# Nanobody substitutions against Exocyst complex component 7

The target was Exocyst complex component 7 from Macrostomum lignano, possibly a single domain of it: MEKNKPLSQQRMASEMPGKLSEKDKALIKEKFKSFNEEFQAVHKTQVNYSVPDPELRKDLIRENKAFLLDRYAMFRDKYANVPFTSKKDKYIKFTKDDVERMLDEFFRGV

The starting nanobody, numbered sequentially rather than by an antibody scheme, was: QVQLVETGGGLVQAGGSLRLSCATSGFTFSRSSKGWYRQAPGKERELVASIYGRDFTYYADSVKGRFTISRDNAKNTISLEMNSLKPDDTAVYYCNIYSSDYGRYDNWGQGTQVTVSS

Backbone model:
């Protein structure tokens, strides 16, 4: 059965900031783990992707930032003070500035 | 005002080692993202190594296994240990600190020249 909705958009809003079940903690951990793994993989491929036109490169980076930065910051801030783990650095890996720098590094291929 | 000072470059024979250092001042070091870039003549600046968050590091494929990035938050420094150097590593090396507190414009030092002779 496919998951129809992102956990952070629906389930977490209804469950915060009270006591979290172990199931809820596991779902929060999975959201961060999935983001971290996926974004790291995308960064690795996109750093070397070639966009020779400097103006197109700037535009693509700007669009990626417009899509991602505020969404990530809101997601990160939502869980900053939620006790879903004793090892928050393992899951909340990236600051907004980390993500922004990683996006700025895209499209540098020759 | 933010200042970045790269040191440790020089001329070295292939197979040799160098350790670059980047001293920073004028900002909160622990909140900025940090990296090393290089630019060879006639080429665009390329990412060499970076450190994000607590312990996530990235290395360009061309340097992986040979270079190691590290940071010292107490001294506000970033270092790049470069081993098994090749002529293709010849470039000006820049450290870069990027933070929303300083805007999006470049916080680049003057760079340090690394020249690897065959």
């Amino acid at each position: 059965m496919e998951k129809n909705k992102p956990l952070s958009q629906q389930r977490m809003a209804s469950e915060m900031p009270g006591k979290l079940s172990e199931k809820d903690k596991a779902l929060i951990k999975e959201k961060f783990k999935s983001f971290n793994e996926e974004f790291q993989a995308v960064h690795k491929t996109q750093v070397n992707y070639s966009v020779p036109d400097p103006e197109l490169r700037k535009d693509l980076i700007r669009e990626n930032k417009a899509f991602l930065l505020d969404r990530y910051a809101m997601f990160r801030d939502k869980y900053a003070n939620v006790p879903f783990t004793s090892k928050k650095d393992k899951y909340i890996k990236f600051t907004k500035d980390d993500v922004e720098r990683m996006l700025d590094e895209f499209f540098r291929g020759v | 005002q933010v200042q970045l000072v790269e040191t440790g470059g020089g001329l070295v024979q292939a197979g040799g080692s160098l350790r670059l250092s980047c001293a920073t001042s004028g900002f909160t070091f622990s909140r900025s993202s940090k990296g090393w870039y290089r630019q060879a003549p006639g080429k665009e600046r390329e990412l060499v190594a970076s450190i994000y968050g607590r312990d996530f590091t990235y290395y360009a494929d061309s340097v992986k296994g040979r270079f190691t990035i590290s940071r010292d938050n107490a001294k506000n420094t970033i270092s790049l240990e470069m081993n098994s150097l090749k002529p293709d590593d010849t470039a000006v090396y820049y450290c870069n600190i990027y933070s929303s507190d300083y805007g999006r414009y470049d916080n680049w030092g003057q760079g340090t020249q690394v020249t690897v002779s065959s």

All structures and binding effects here were computed, not measured.

## Step 1: F56H

If tested, F56H should come out level with the starting design, our first reference. Binder F56, in CDR2, lay against target Q40, F94 and M102. Histidine kept those contacts, reached target K44 and hydrogen-bonded to target H43. The new bond may have offset a smaller hydrophobic surface, and phenylalanine stayed.

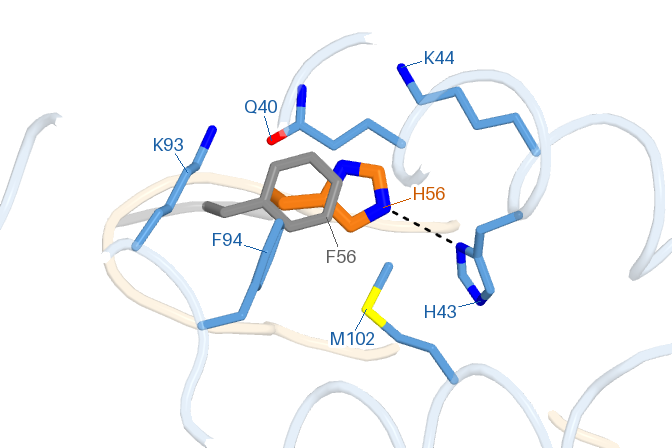
F56H near target Q40, H43, F94 and M102, with the old side chain gray, the new one orange and target residues blue. In every panel, a dashed line is a polar contact in that particular model; the discussion ignores those that don't recur across predictions.

## Step 2: F56E

When it came to F56E, predicted binding got worse, and the reference was unchanged. No reliable pose emerged, so I can only infer that a flexible carboxylate was a poor replacement for a ring beside the target's nonpolar F94 and M102.

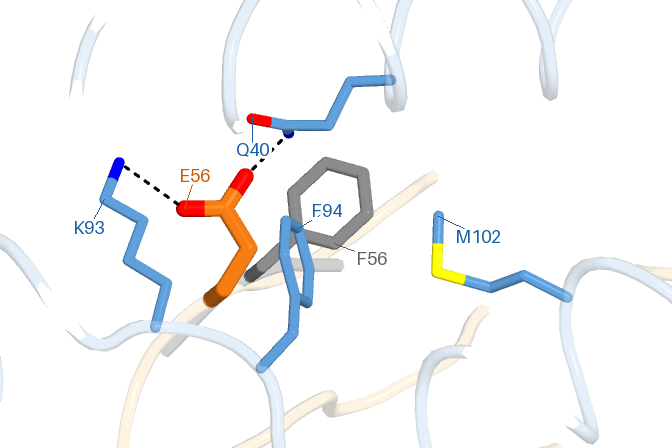
F56E with target Q40, K93, F94 and M102.

## Step 3: Y98R

On this prediction, Y98R made binding stronger. In CDR3, the tyrosine had hydrogen-bonded to target E100 and rested on E100 and R101. Arginine lay along target D97 and R101 and formed a salt bridge with target D104. That charge pair probably outweighed any repulsion from R101. This design became the reference.

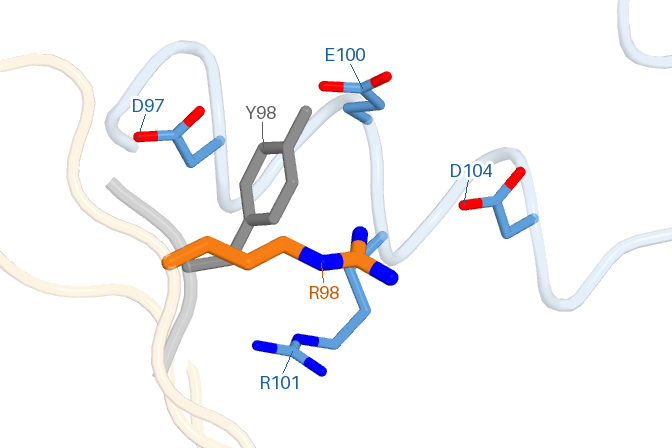
Y98R with target D97, E100, R101 and D104, the old binder laid onto the new pose.

## Step 4: R98E

With R98E, the binder was expected to bind far less tightly. The model could not place it convincingly, but reversing the charge would have removed the bridge to target D104 and put an acid among target D97, E100 and D104. Arginine was retained.

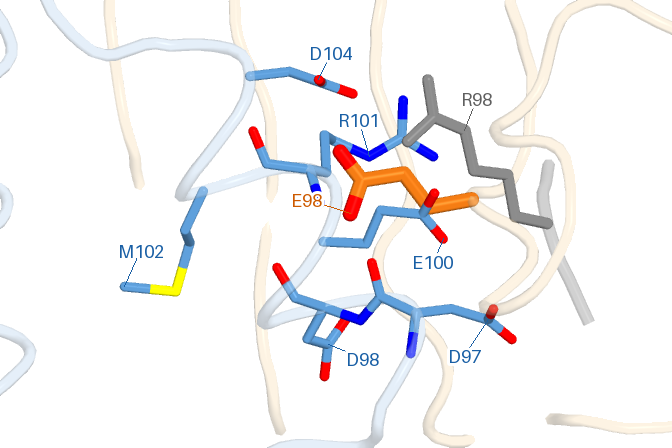
R98E laid onto the earlier pose, with target D97, E100, R101 and D104.

## Step 5: N96L

With N96L, predicted binding weakened sharply, and the substitution was dropped. Binder N96, at the base of CDR3, had hydrogen-bonded to target R101. Leucine is similar in size but has no oxygen to offer a guanidinium group, which may be why no dependable pose was found.

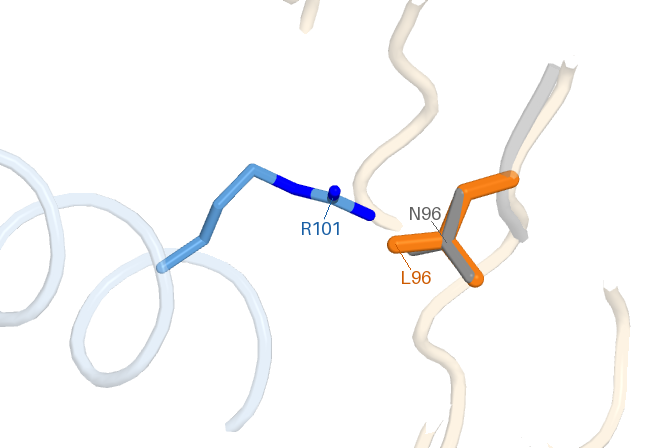
N96L laid onto the earlier pose, with target R101.

## Step 6: S99H

S99H was predicted to come out about even with the reference and was not kept. Serine and histidine alike only grazed target D97, suggesting that this CDR3 side chain contributed little to the interface.

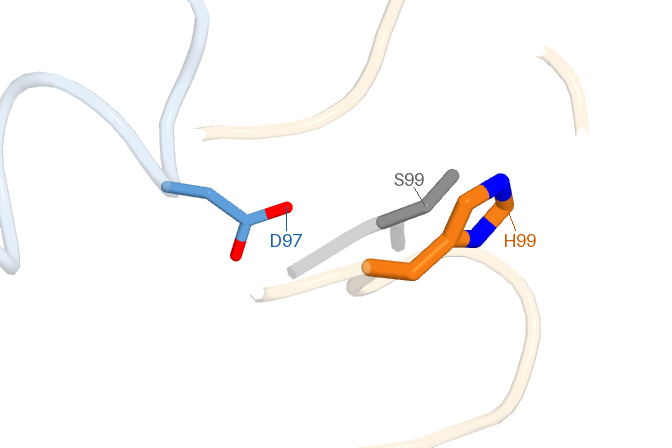
S99H with target D97.

## Step 7: G53E

For G53E, computed binding got much worse. The CDR2 glycine had sat just within reach of target K93, F94 and D98, and the variant had no trustworthy pose. A glutamate could have crowded that spot, repelled D98 or strained a turn that needed glycine's flexibility. Glycine stayed.

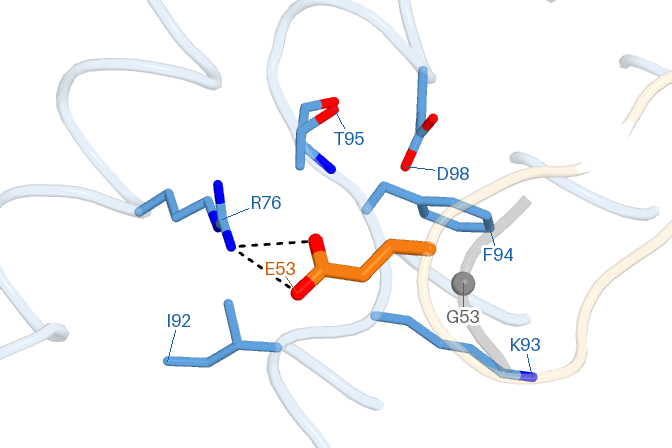
G53E with target K93, F94, T95 and D98.

## Step 8: S33P

By this prediction, S33P made binding far weaker and was discarded. Binder S33, in CDR1, had nestled against target D97 and D98, hydrogen-bonded to D98 and R101, and bonded to R101 through its backbone too. Proline lacks an amide hydrogen and constrains the main chain, a plausible reason why the complex could not be modelled with confidence.

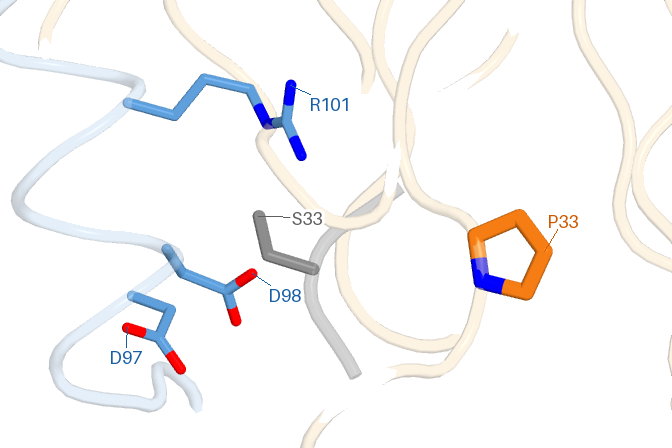
S33P laid onto the earlier pose, with target D97, D98 and R101.

## Step 9: S33I

With S33I, the binder was expected to hold the target much less tightly, so serine remained. Again the pose was uncertain. Isoleucine keeps an ordinary backbone, so I suspect its branched, nonpolar bulk did not fit among target D97, D98 and R101.

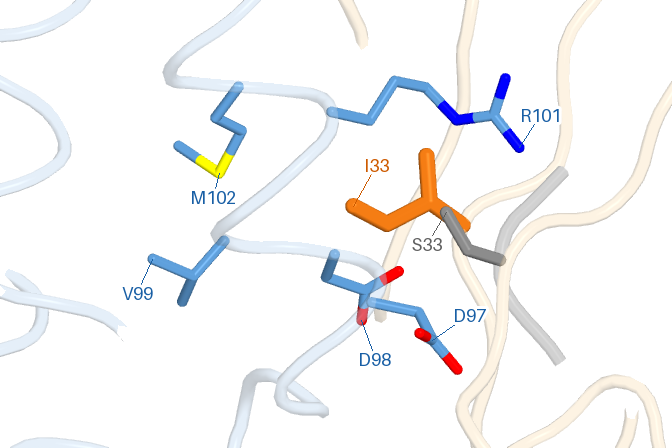
S33I laid onto the earlier pose, with target D97, D98 and R101.

## Step 10: N96G

With N96G, modelled binding fell steeply, and the reference stood. There was no credible pose. Since removing the side chain fared as badly as making it hydrophobic, the likely common cause was losing the asparagine amide as a partner for target R101.

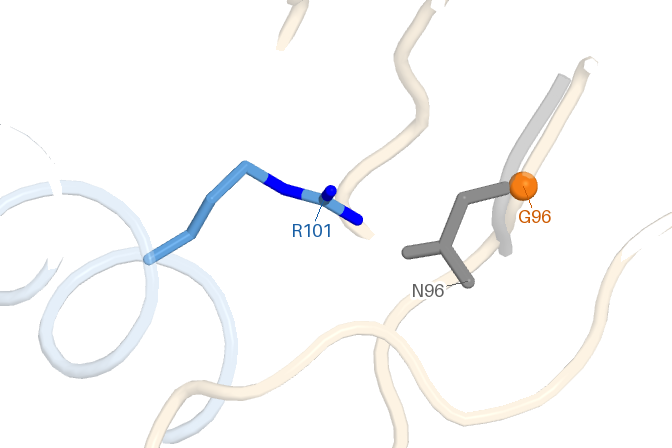
N96G laid onto the earlier pose, with target R101.

## Step 11: G35Q and G53L

If tested together, G35Q and G53L should come out far behind the reference, and neither was kept. Binder G35, at the end of CDR1, had only brushed target R101, as binder G53 had brushed target K93, F94 and D98. Both substitutions added bulk close to the target, but the pose was unreliable and this step could not apportion the loss.

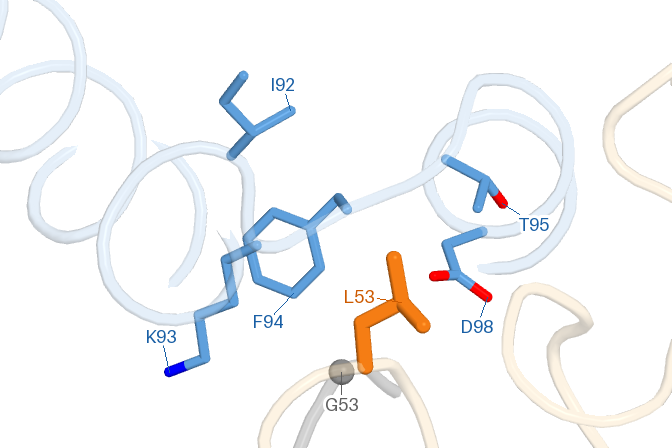
G53L laid onto the earlier pose, with target K93, F94, T95 and D98.

## Step 12: F56Y

As for F56Y, predicted binding got better. Phenylalanine had been lying against target Q40, H43, F94 and M102. Tyrosine traded the F94 contact for K44 and added hydrogen bonds to H43 and the Q40 backbone. It apparently suited this partly polar patch by keeping a full aromatic ring while supplying a hydroxyl. The reference now carried Y56 and R98.

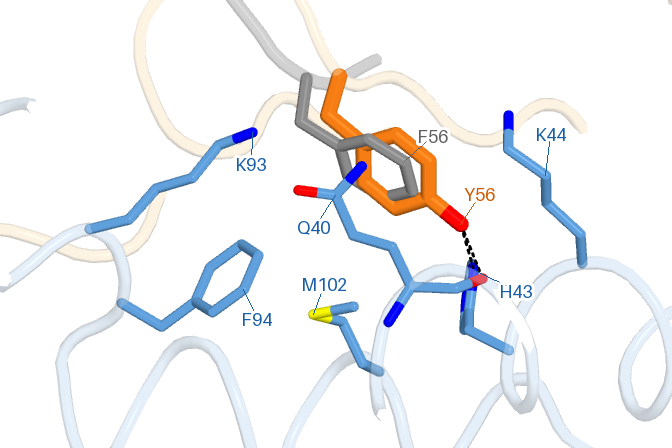
F56Y with target Q40, H43, K44, F94 and M102.

## Step 13: G35Q

On this prediction, G35Q alone made binding weaker, and it was set aside. Where glycine had hardly met target R101, glutamine pressed against it and hydrogen-bonded to both R101 and target E105. Binder D106 also gained a salt bridge to R101. However, binder S33 lost its backbone bond to R101 and its packing against target D97 and D98. The new contacts seem to have displaced a better arrangement.

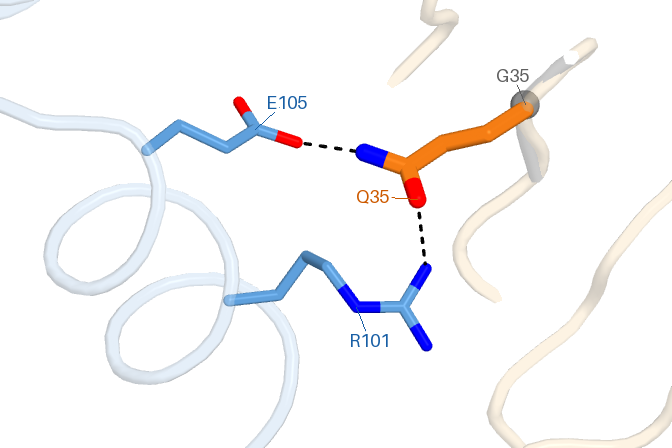
G35Q with target R101 and E105, the old binder laid onto the new pose.

## Step 14: Y58H

With Y58H, the binder was expected to bind about as tightly, and tyrosine stayed. This CDR2 residue had covered target H43, V47 and E105. Histidine kept H43 and V47, so the E105 contact appeared dispensable here.

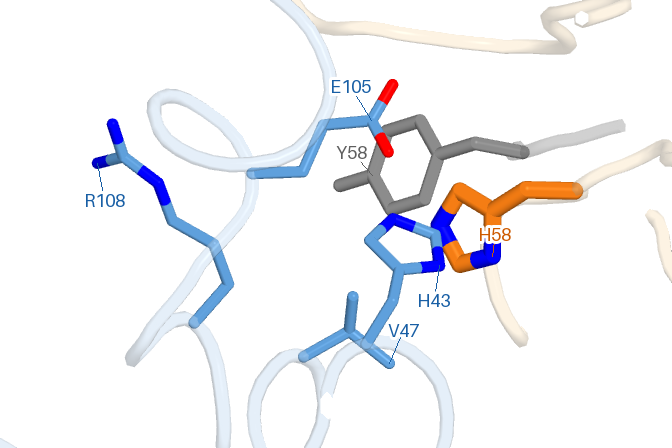
Y58H with target H43, V47 and E105.

## Step 15: S33G

With S33G, predicted binding held roughly steady, and the reference was unchanged. Glycine gave up serine's side-chain contacts but made backbone hydrogen bonds to target D98 and R101. Nearby, binder Y37 switched its hydrogen bond from target R101 to E105, and binder Y52 gained one to R101. Together with the proline and isoleucine results, this suggested that small size and an available backbone mattered more than the hydroxyl.

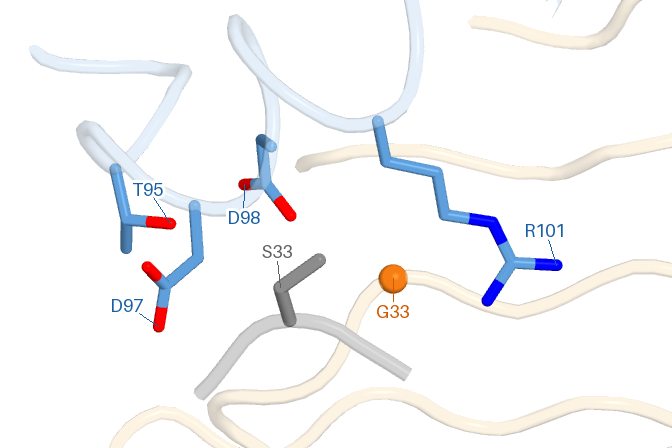
S33G with target D97, D98 and R101.

## Step 16: G35W

G35W was predicted to finish behind the reference and was not adopted. Tryptophan lay against target R101, which glycine had scarcely reached, but binder S33 lost the same contacts as with G35Q. Two chemically different side chains causing the same disruption pointed to a lack of room.

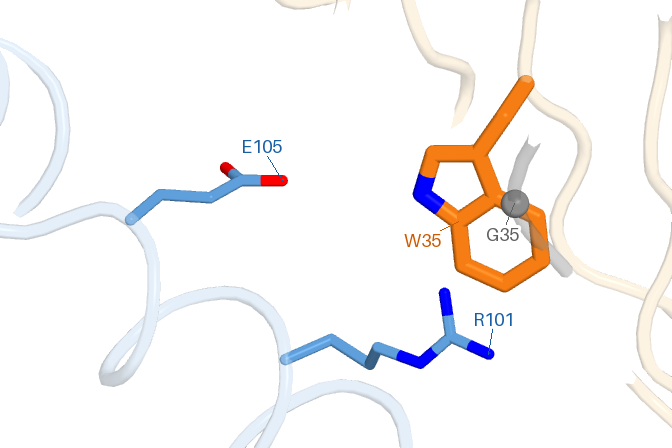
G35W with target R101 and E105.

## Step 17: Y56H

When it came to Y56H, computed binding got far worse, and tyrosine was retained. Its hydrogen bonds and packing around target Q40, H43, K44 and M102 all vanished, and histidine touched only target K93. Binder S50 and Y52 also lost their bonds to target E105. Histidine had occupied the patch and matched phenylalanine in step 1, when binder position 98 was still tyrosine. The stronger reference accounted for part of the difference, but the contacts did not explain why histidine now sat elsewhere.

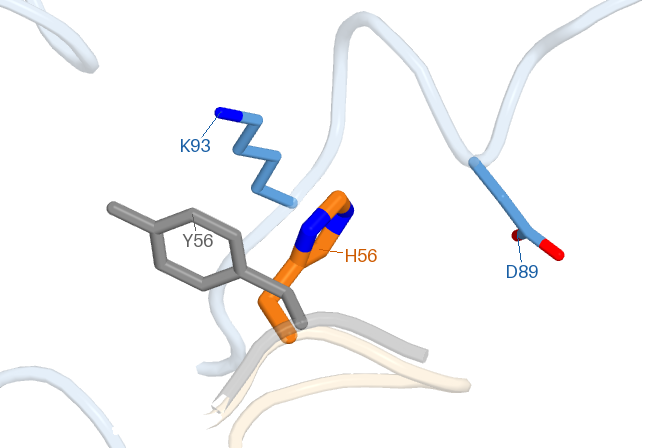
Y56H with target D89 and K93, the old binder laid onto the new pose.

## Step 18: R31P and Y58T

In the model, R31P with Y58T made binding weaker, and both were dropped. At CDR1 position 31, proline skimmed target T95 just as arginine had. Threonine at 58 kept target H43 but no longer reached V47 or E105. Binder Y56 lost its bond to the target Q40 backbone, and binder S100 its bond to target D97. Either the missing ring or a stiffer CDR1 could have been responsible.

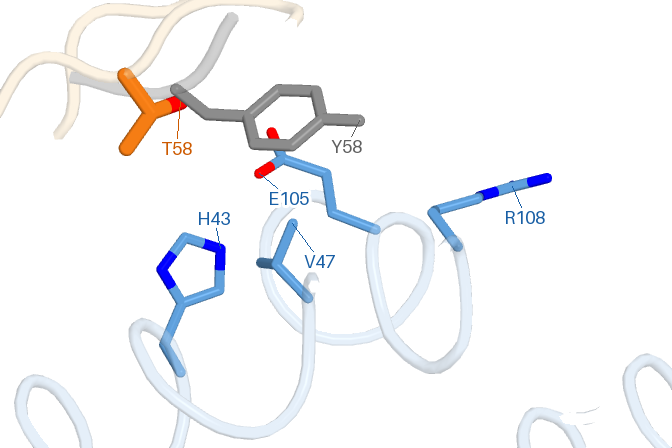
Y58T with target H43, V47 and E105.

## Step 19: Y52F and R98K

With Y52F and R98K, the binder was expected to bind more tightly. In CDR2, phenylalanine gave up tyrosine's hydrogen bonds to target E105 and the M102 backbone, but kept its packing against target F94, D98, R101 and M102 and added H43. Lysine preserved the salt bridge to target D104 and moved clear of R101, though it approached another positive residue, target K65. Binder R31 and G53 gained backbone bonds to target T95 and D98, respectively. A better-seated ring or reduced repulsion could have helped, but neither substitution was tested alone. Both were carried forward.

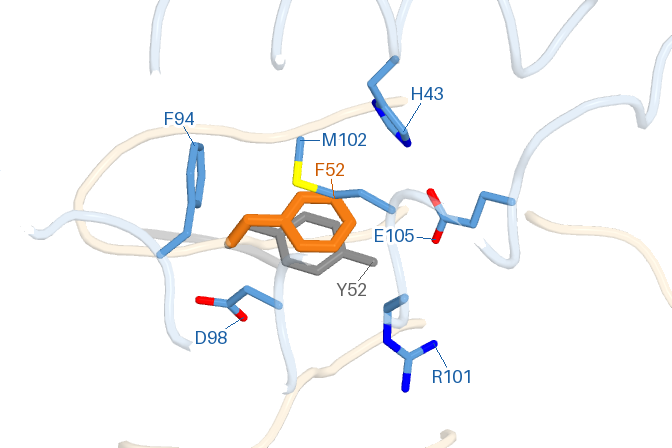
Y52F with target H43, F94, D98, R101, M102 and E105.

## The final design

The design from step 19 was the best overall. It differed from the start by Y52F, F56Y and Y98K, had a confidently modelled interface and was predicted to bind far better.

Its sequence was: QVQLVETGGGLVQAGGSLRLSCATSGFTFSRSSKGWYRQAPGKERELVASIFGRDYTYYADSVKGRFTISRDNAKNTISLEMNSLKPDDTAVYYCNIKSSDYGRYDNWGQGTQVTVSS

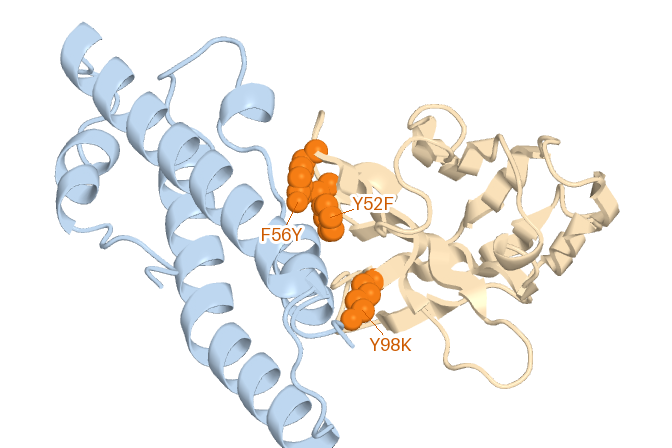
The final complex, with the target pale blue, the binder pale orange and the side chains that differ from the start as orange spheres.

## What this target wants from a binder

The predictions favored a close, polar fit along the target helix running from D97 to E105. Target R101 was central, and suited asparagine at binder position 96 and serine or glycine at 33. The neighboring acids suited a positive side chain at binder position 98, paired with target D104. In the final model, binder R104 also paired with target E100, and binder R54 and D55 with target D89 and K93, although those positions were never varied.

Across target Q40, H43, V47, F94 and M102, the predictions favored rings: tyrosine at binder position 56, phenylalanine at 52 (tested only alongside K98), and tyrosine or histidine at 58. They argued against acids at binder positions 53, 56 and 98, proline or isoleucine at 33, replacing N96, and enlarging G35 or G53. Histidine at 56 was unreliable, and extra contacts at 35 did not pay when they disturbed those of binder S33.